Scientist: Which surface does this 65-residue minibinder cover? Its target is a peptidase S24/S26A/S26B/S26C domain-containing protein from a Blastocatellia bacterium.

The target sequence is: MQPKGRIKRQRPQIEINPESLDFVRWAHFEITRNGHVSFRLGGSNMEPTIKYREMVTVAPIDVTTLQPGDIVLHCTPRDTAVVQRVVRFIYTPEGKFVITRGDNCLLENAPVPVEYVIGQIIAVERDGEQISLINPER

The starting binder is: QRDDRVDELLSSSGQSPEEVELLRKVYPELRAAGLTDFSSILRFLKKFKLSETQKDWILALARLR

The predicted pose of the binder on its target:
């Protein structure tokens, strides 16, 4: 009965799957319906800020208010999802784009339209506690 | 003009010179083929051995023009 008998699995524990459009649809649906979504992060790209398999909570954000330093869940051009930190923006006649990078990464992600942002990471659960990840300089 | 923007984005991305050079070879072929939609671009890119990050960059560059 390792994690077996975890009868209180009322909400799914979903790791980010780079090839799963179902995760993106599910996240949008949960945020729209419940005002947030929580899941375990399946990578180490945000270490040490968010450690492998830690539970994060995503809330809606008005993308016009995004600032460098915000941690966001966003779609990639390949319709996968990542959790990354906002680094900077590109302004074009076709719209505003955001560039993100993992805290544990040297390489920036390719720019995506700000409309690809699904929500802001507001908290991580660590050692039974909720730790705020909202940028205090907002 | 557009090449300057692409050069700036690639130089600040943290990619190696080899990675940048590969993208510089692939992107003009994509433009010459006239492909702009996600599925057509990904199908076109199958003949190149690109990482997932490199595919994301090609898709982003195609949108930015």

Colleague: It covers a largely nonpolar patch formed by target I90, F97 and P111, plus a loop carrying target P77 and R78, mainly using its first and fourth helices. All structures and outcomes here are computed predictions, unconfirmed by experiment.

Scientist: Call the best design so far the template. What does the binder mutant R5G/D56S do?

Colleague: It underperforms in silico and has no reliable placement. In the template, binder R5 in helix 1 grazes target T92, while D56 in helix 4 forms a salt bridge with target R78. Serine loses that charge and glycine may loosen the helix, so either could be responsible.

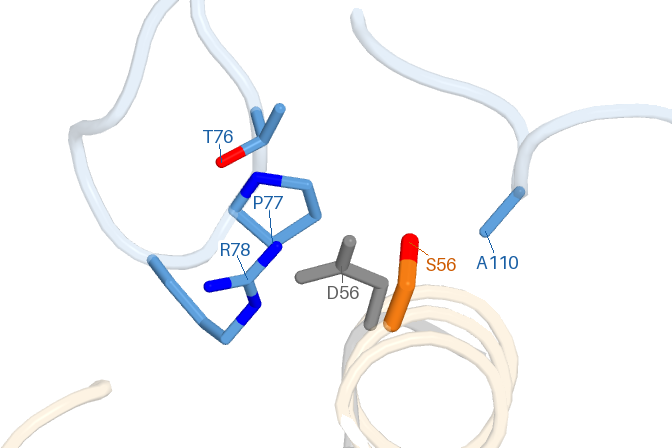
D56S is overlaid on the template near target P77 and R78, with the old side chain gray, the new one orange and target residues blue. In every panel, a dashed line is a polar contact in that particular model; the text goes by what most predictions agree on, which may be fewer bonds.

Scientist: What about S12N/E52Q/W57Y?

Colleague: Predicted affinity is lower, and the binding mode is uncertain. Originally, binder S12 hydrogen-bonds to target R88, E52 pairs with target R78, and W57 lies against target N109, A110 and P111. The lost charge or smaller ring could matter, but the effects cannot be separated.

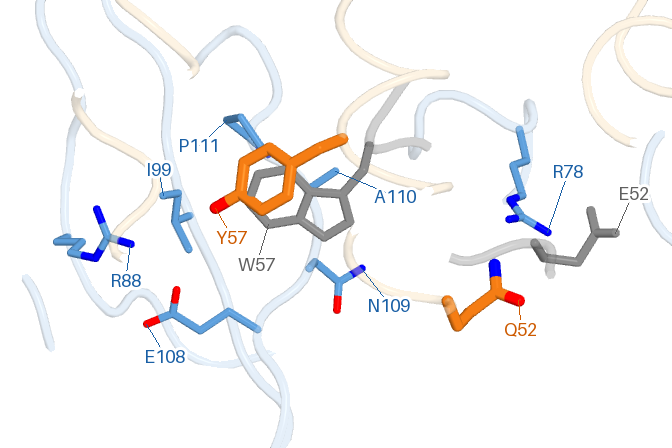
W57Y and E52Q appear with target R78, A110 and P111.

Scientist: And S39A/T53R, in helices 3 and 4?

Colleague: Predicted affinity is essentially unchanged, so the template stays. Binder position 39 has no lasting contact either way. R53 reaches the backbone of target L107 and E108, but its new hydrogen bonds bring no evident net gain.

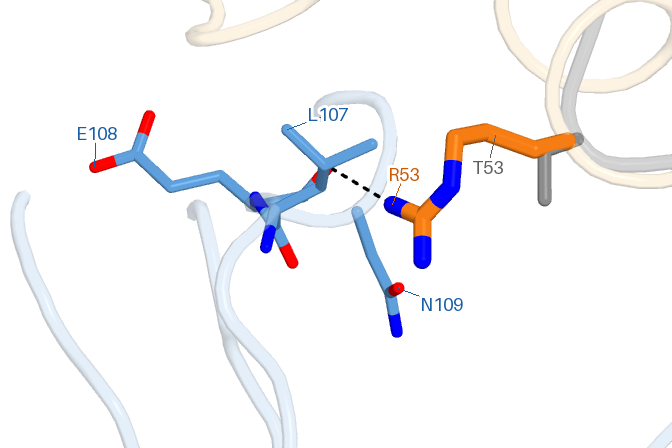
T53R is shown beside target L107 and E108.

Scientist: How does A60R/L64F fare?

Colleague: It is computed to be unfavorable. Binder A60 in helix 4 normally rests on target P111, and L64 in the following loop on target F97. The larger side chains may fit this nonpolar patch poorly, though the mutant's placement is too uncertain to tell.

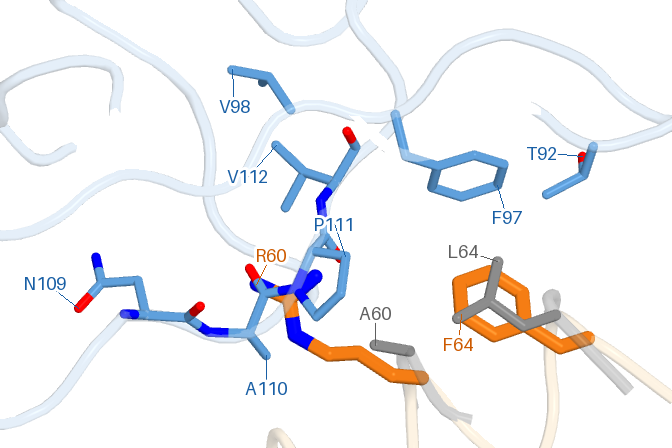
A60R and L64F are overlaid on the template near target F97 and P111.

Scientist: What happens with D56W/R63Y, both in helix 4?

Colleague: This mutant underperforms in silico, without a dependable pose. Tryptophan cannot keep the salt bridge to target R78, and tyrosine replaces an arginine that touches target F97 and P113 and hydrogen-bonds to target Y116. Either change could hurt.

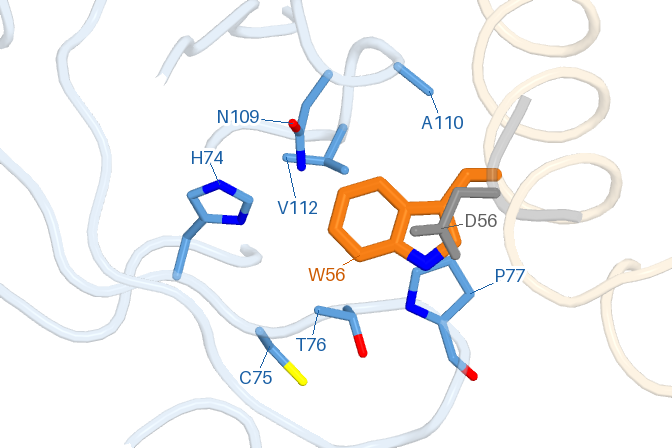
D56W appears with target T76, P77 and A110.

Scientist: And R5S/S12N, both in helix 1?

Colleague: Predicted affinity is much higher, and this becomes the template. Where arginine only brushed target T92, binder S5 hydrogen-bonds to it and to the backbone of target E94. N12 bonds to target R88 through a backbone interaction and adds packing against target I90.

The binder shifts, bringing its D4 against target P93 and its E8 and L9 against target T92, while its D56 and W57 lose some packing. A short polar side chain may let helix 1 settle closer, but the credit belongs to the pair.

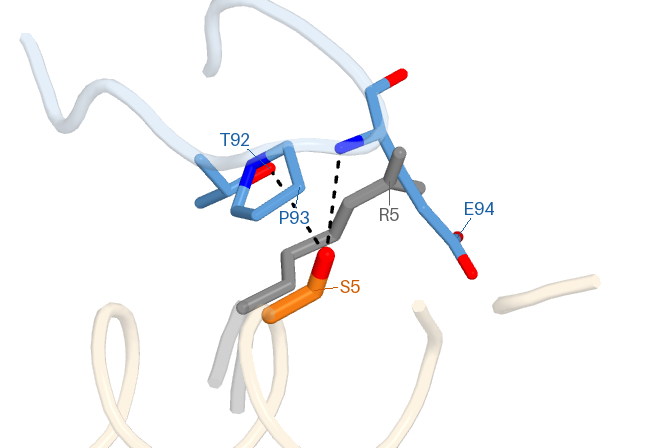
R5S is shown near target T92, P93 and E94, with the old binder overlaid on the new pose.

Scientist: On that template, what does L42I/T53R do?

Colleague: It is computed to be strongly unfavorable. Binder position 42 in helix 3 loses its faint contact with target R78, while R53 bonds to the backbone of target E108. Elsewhere, binder E8 loses packing against target T92, and S13 and R65 lose hydrogen bonds to target R88 and E94. These distant losses may outweigh the gains.

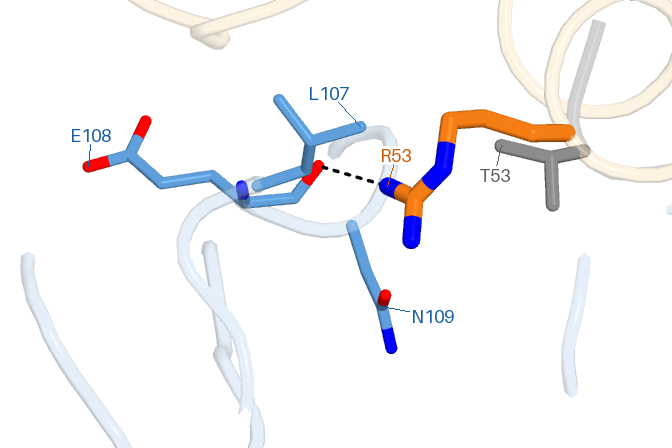
T53R appears near target L107 and E108, with the old binder overlaid on the new pose.

Scientist: How about F38L/L42I/A60Q?

Colleague: Predicted affinity is far lower. Binder L38 still meets target R78, I42 has no stable contact, and Q60 trades target P111 for F97. Binder S5, L59 and R65 also lose contacts. Leucine may replace the aromatic ring poorly against arginine, but that replacement is not isolated.

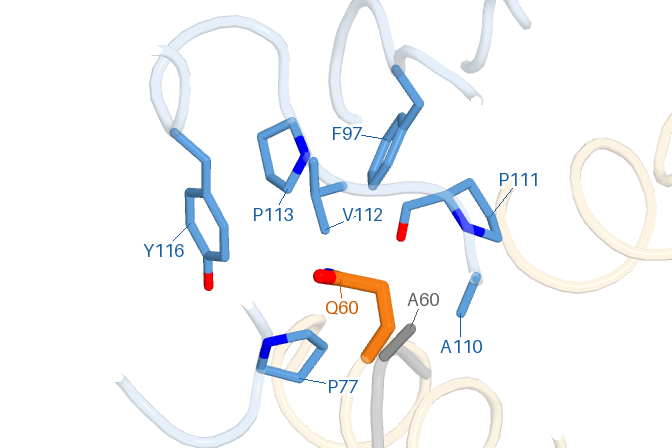
A60Q is shown with target P77, F97 and P111.

Scientist: What of V20I/K47R, in helices 2 and 3?

Colleague: It underperforms badly in silico and cannot be placed with confidence. Neither original residue consistently touches the target, so contacts do not explain this result.

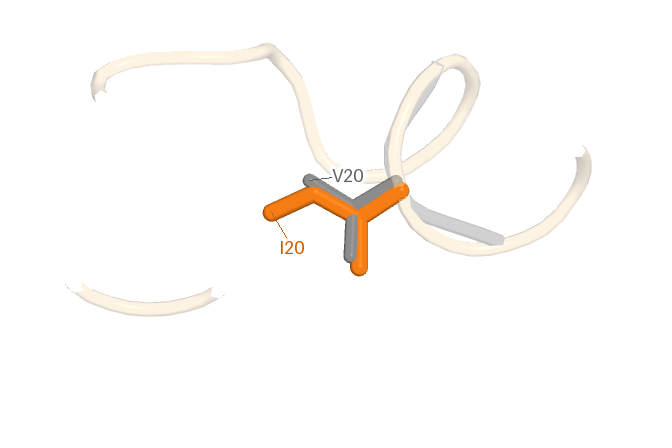
V20I is overlaid on the template, with no target residue close enough to draw.

Scientist: And S5A/E8F/E21A?

Colleague: That is computed to be unfavorable. Binder A5 still touches target E94 but lacks the serine's hydrogen bonds. F8 lies against target T92 and P93, position 21 stays off the interface, and binder D4, L64 and R65 lose contacts. The added ring apparently cannot offset these losses, among which the hydroxyl is a plausible culprit.

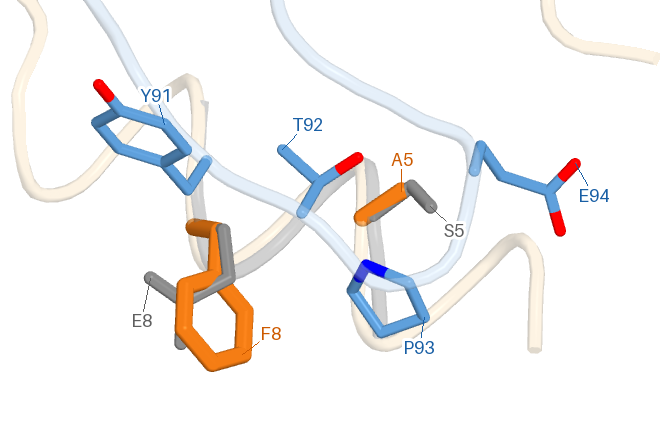
S5A and E8F appear beside target T92, P93 and E94.

Scientist: What does L42R/E52K/L64Y give?

Colleague: Much lower predicted affinity, with no trustworthy pose. E52K reverses the charge of a salt-bridge partner of target R78, and L42R adds another positive charge nearby, so repulsion is plausible. Tyrosine may also disturb binder L64's fit against target E94 and F97.

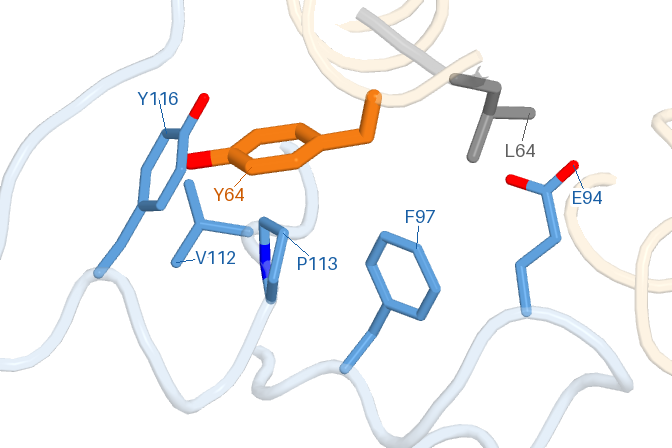
L64Y is overlaid on the template near target E94 and F97.

Scientist: How does Q1S/L42I/L59I compare?

Colleague: It outperforms the template in silico, and all three replacements carry forward. Binder L59 in helix 4 touched target R78, whereas I59 touches both P77 and R78. Binder R63 also reaches target P77, although some contacts with target E94 go. Binder positions 1 and 42 remain marginal, so the branched isoleucine's fit at 59 is a reasonable, unproven explanation.

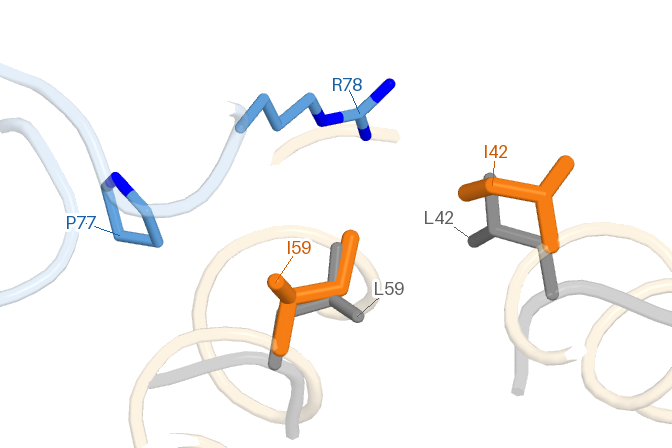
L59I and L42I are shown with target P77 and R78.

Scientist: What about L9W/N12D?

Colleague: Predicted affinity is far lower, and the pose is unresolved. Binder L9 nestles among target I90, T92, F97 and P111, where tryptophan may be too bulky. Aspartate also puts a charge beside nonpolar target I90, which nearby R88 may not compensate for.

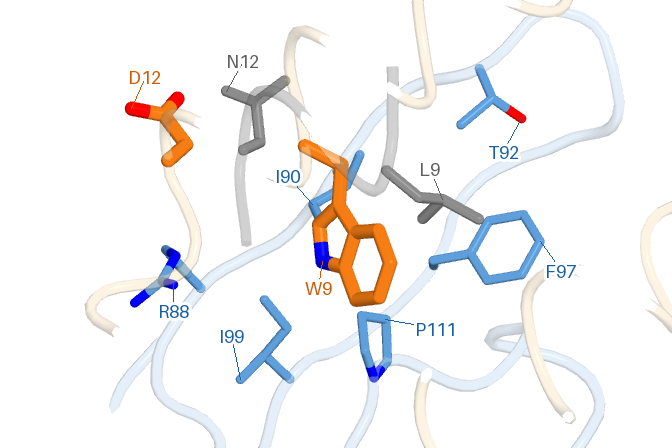
L9W and N12D appear with target R88, I90, F97 and P111.

Scientist: And R2E/N12W?

Colleague: It is computed to be highly unfavorable, leaving no clear binding mode. Binder R2 sits at the edge of target E94, which glutamate could repel. Tryptophan may crowd the spot where binder N12 meets target R88 and I90.

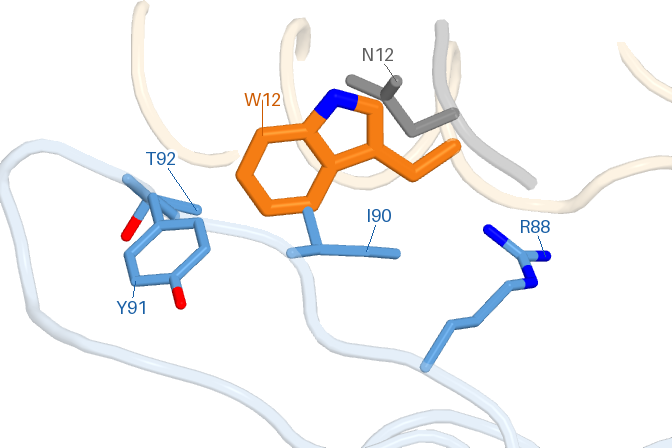
N12W is overlaid on the template near target R88 and I90.

Scientist: What happens with L9Y/N12P/D56S?

Colleague: It underperforms by a wide margin in silico. With no reliable structure, there are three suspects: tyrosine brings a large ring and a hydroxyl into the leucine's site, proline can disrupt helix 1, and serine removes a salt bridge to target R78.

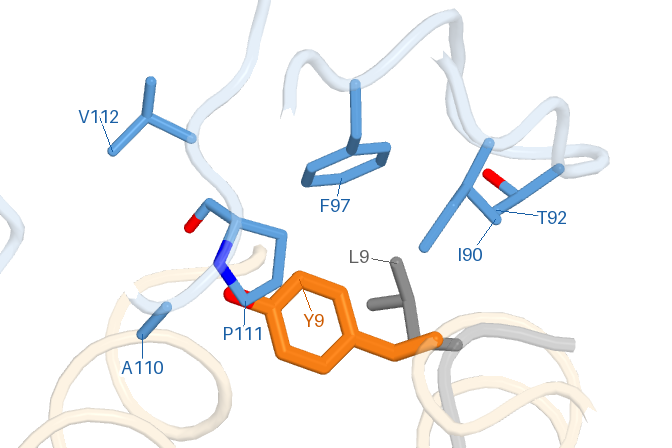
L9Y is overlaid on the template among target I90, T92, F97 and P111.

Scientist: How about L9M/R65K?

Colleague: Predicted affinity is much lower. Binder M9 keeps target F97 and P111 but loses I90 and T92. At the binder's tail, K65 only skims target E94, where arginine made a salt bridge. Binder A60 and R63 lose packing too. Both replacements preserve chemical class, which suggests that shape matters.

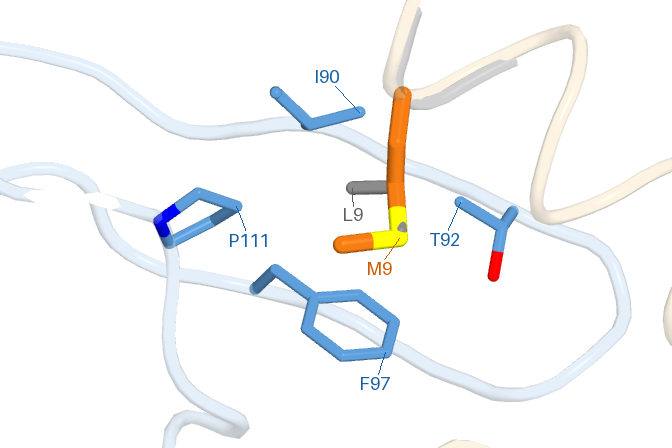
L9M is shown with target I90, T92, F97 and P111.

Scientist: And E52A/D56A?

Colleague: The pair is computed to be very unfavorable, and no pose is convincing. Both binder acids form salt bridges with target R78, which alanine cannot do. This points to the importance of that charge pairing, without showing which acid matters more.

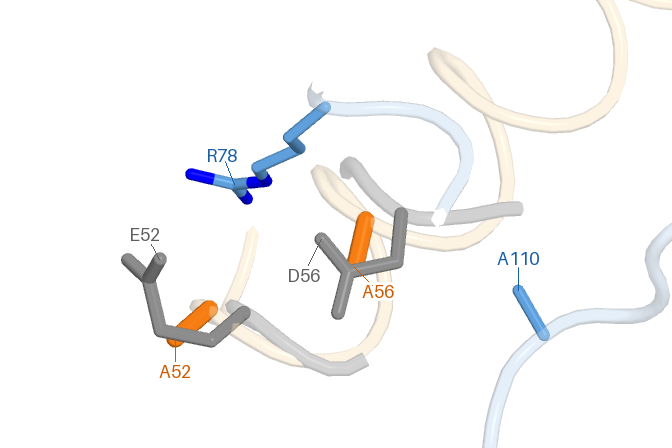
D56A and E52A are overlaid on the template near target R78 and A110.

Scientist: What does D37K/A60Q do?

Colleague: It outperforms in silico and becomes the template. Binder Q60 keeps target P77 and exchanges P111 for F97. K37, in a binder loop, lightly touches target E15, where aspartate had no steady partner. Nearby, binder T36 gains a backbone-to-backbone hydrogen bond with target E15, and I41 meets target I14.

The charge reversal may help that loop approach the acidic target residue. A60Q also occurs in an earlier losing mutant, so its own contribution is unclear.

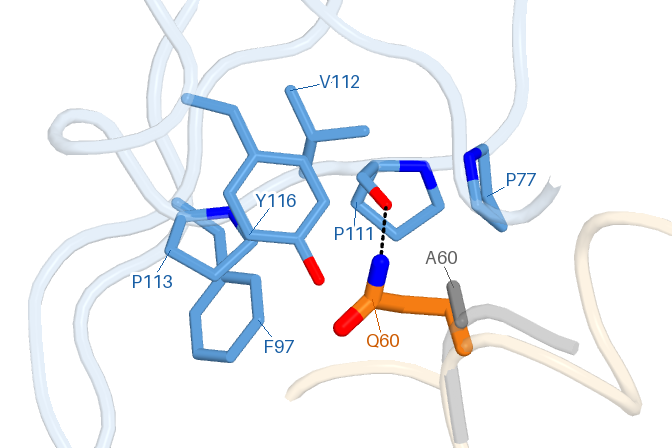
A60Q appears near target P77, F97 and P111, with the old binder overlaid on the new pose.

Scientist: Which design is best overall?

Colleague: This last template, Q1S/R5S/S12N/D37K/L42I/L59I/A60Q. Its predicted affinity is far higher than the starting binder's, and its interface is modelled with confidence.

Its sequence is: SRDDSVDELLSNSGQSPEEVELLRKVYPELRAAGLTKFSSIIRFLKKFKLSETQKDWIIQLARLR

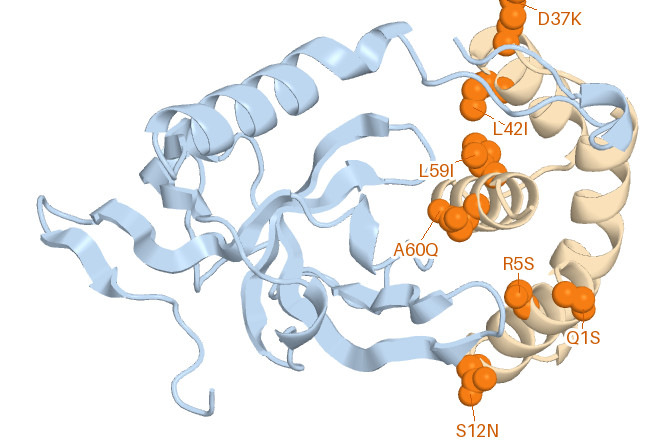
The final complex shows the target in pale blue and the binder in pale orange, with side chains that differ from the start as orange spheres.

Scientist: So what does this target want from a binder?

Colleague: In helix 1, the predictions favor a small hydrogen-bonding serine at 5 for target T92 and E94, leucine at 9 for the patch around target I90, F97 and P111, and asparagine at 12 beside target R88.

Around target R78, they favor acids at binder 52 and 56, with phenylalanine at 38. The preferred design also sets binder W57 against target A110 and P111, I59 and Q60 against target P77, L64 against target F97, and R65 opposite target E94, while the loop carrying binder K37 approaches target E15.

They disfavor removing or reversing the two acids, aromatics or methionine at binder 9, aspartate, tryptophan or proline at 12, and arginine at 60. Because every mutant combines replacements, each of these single-position preferences remains an inference.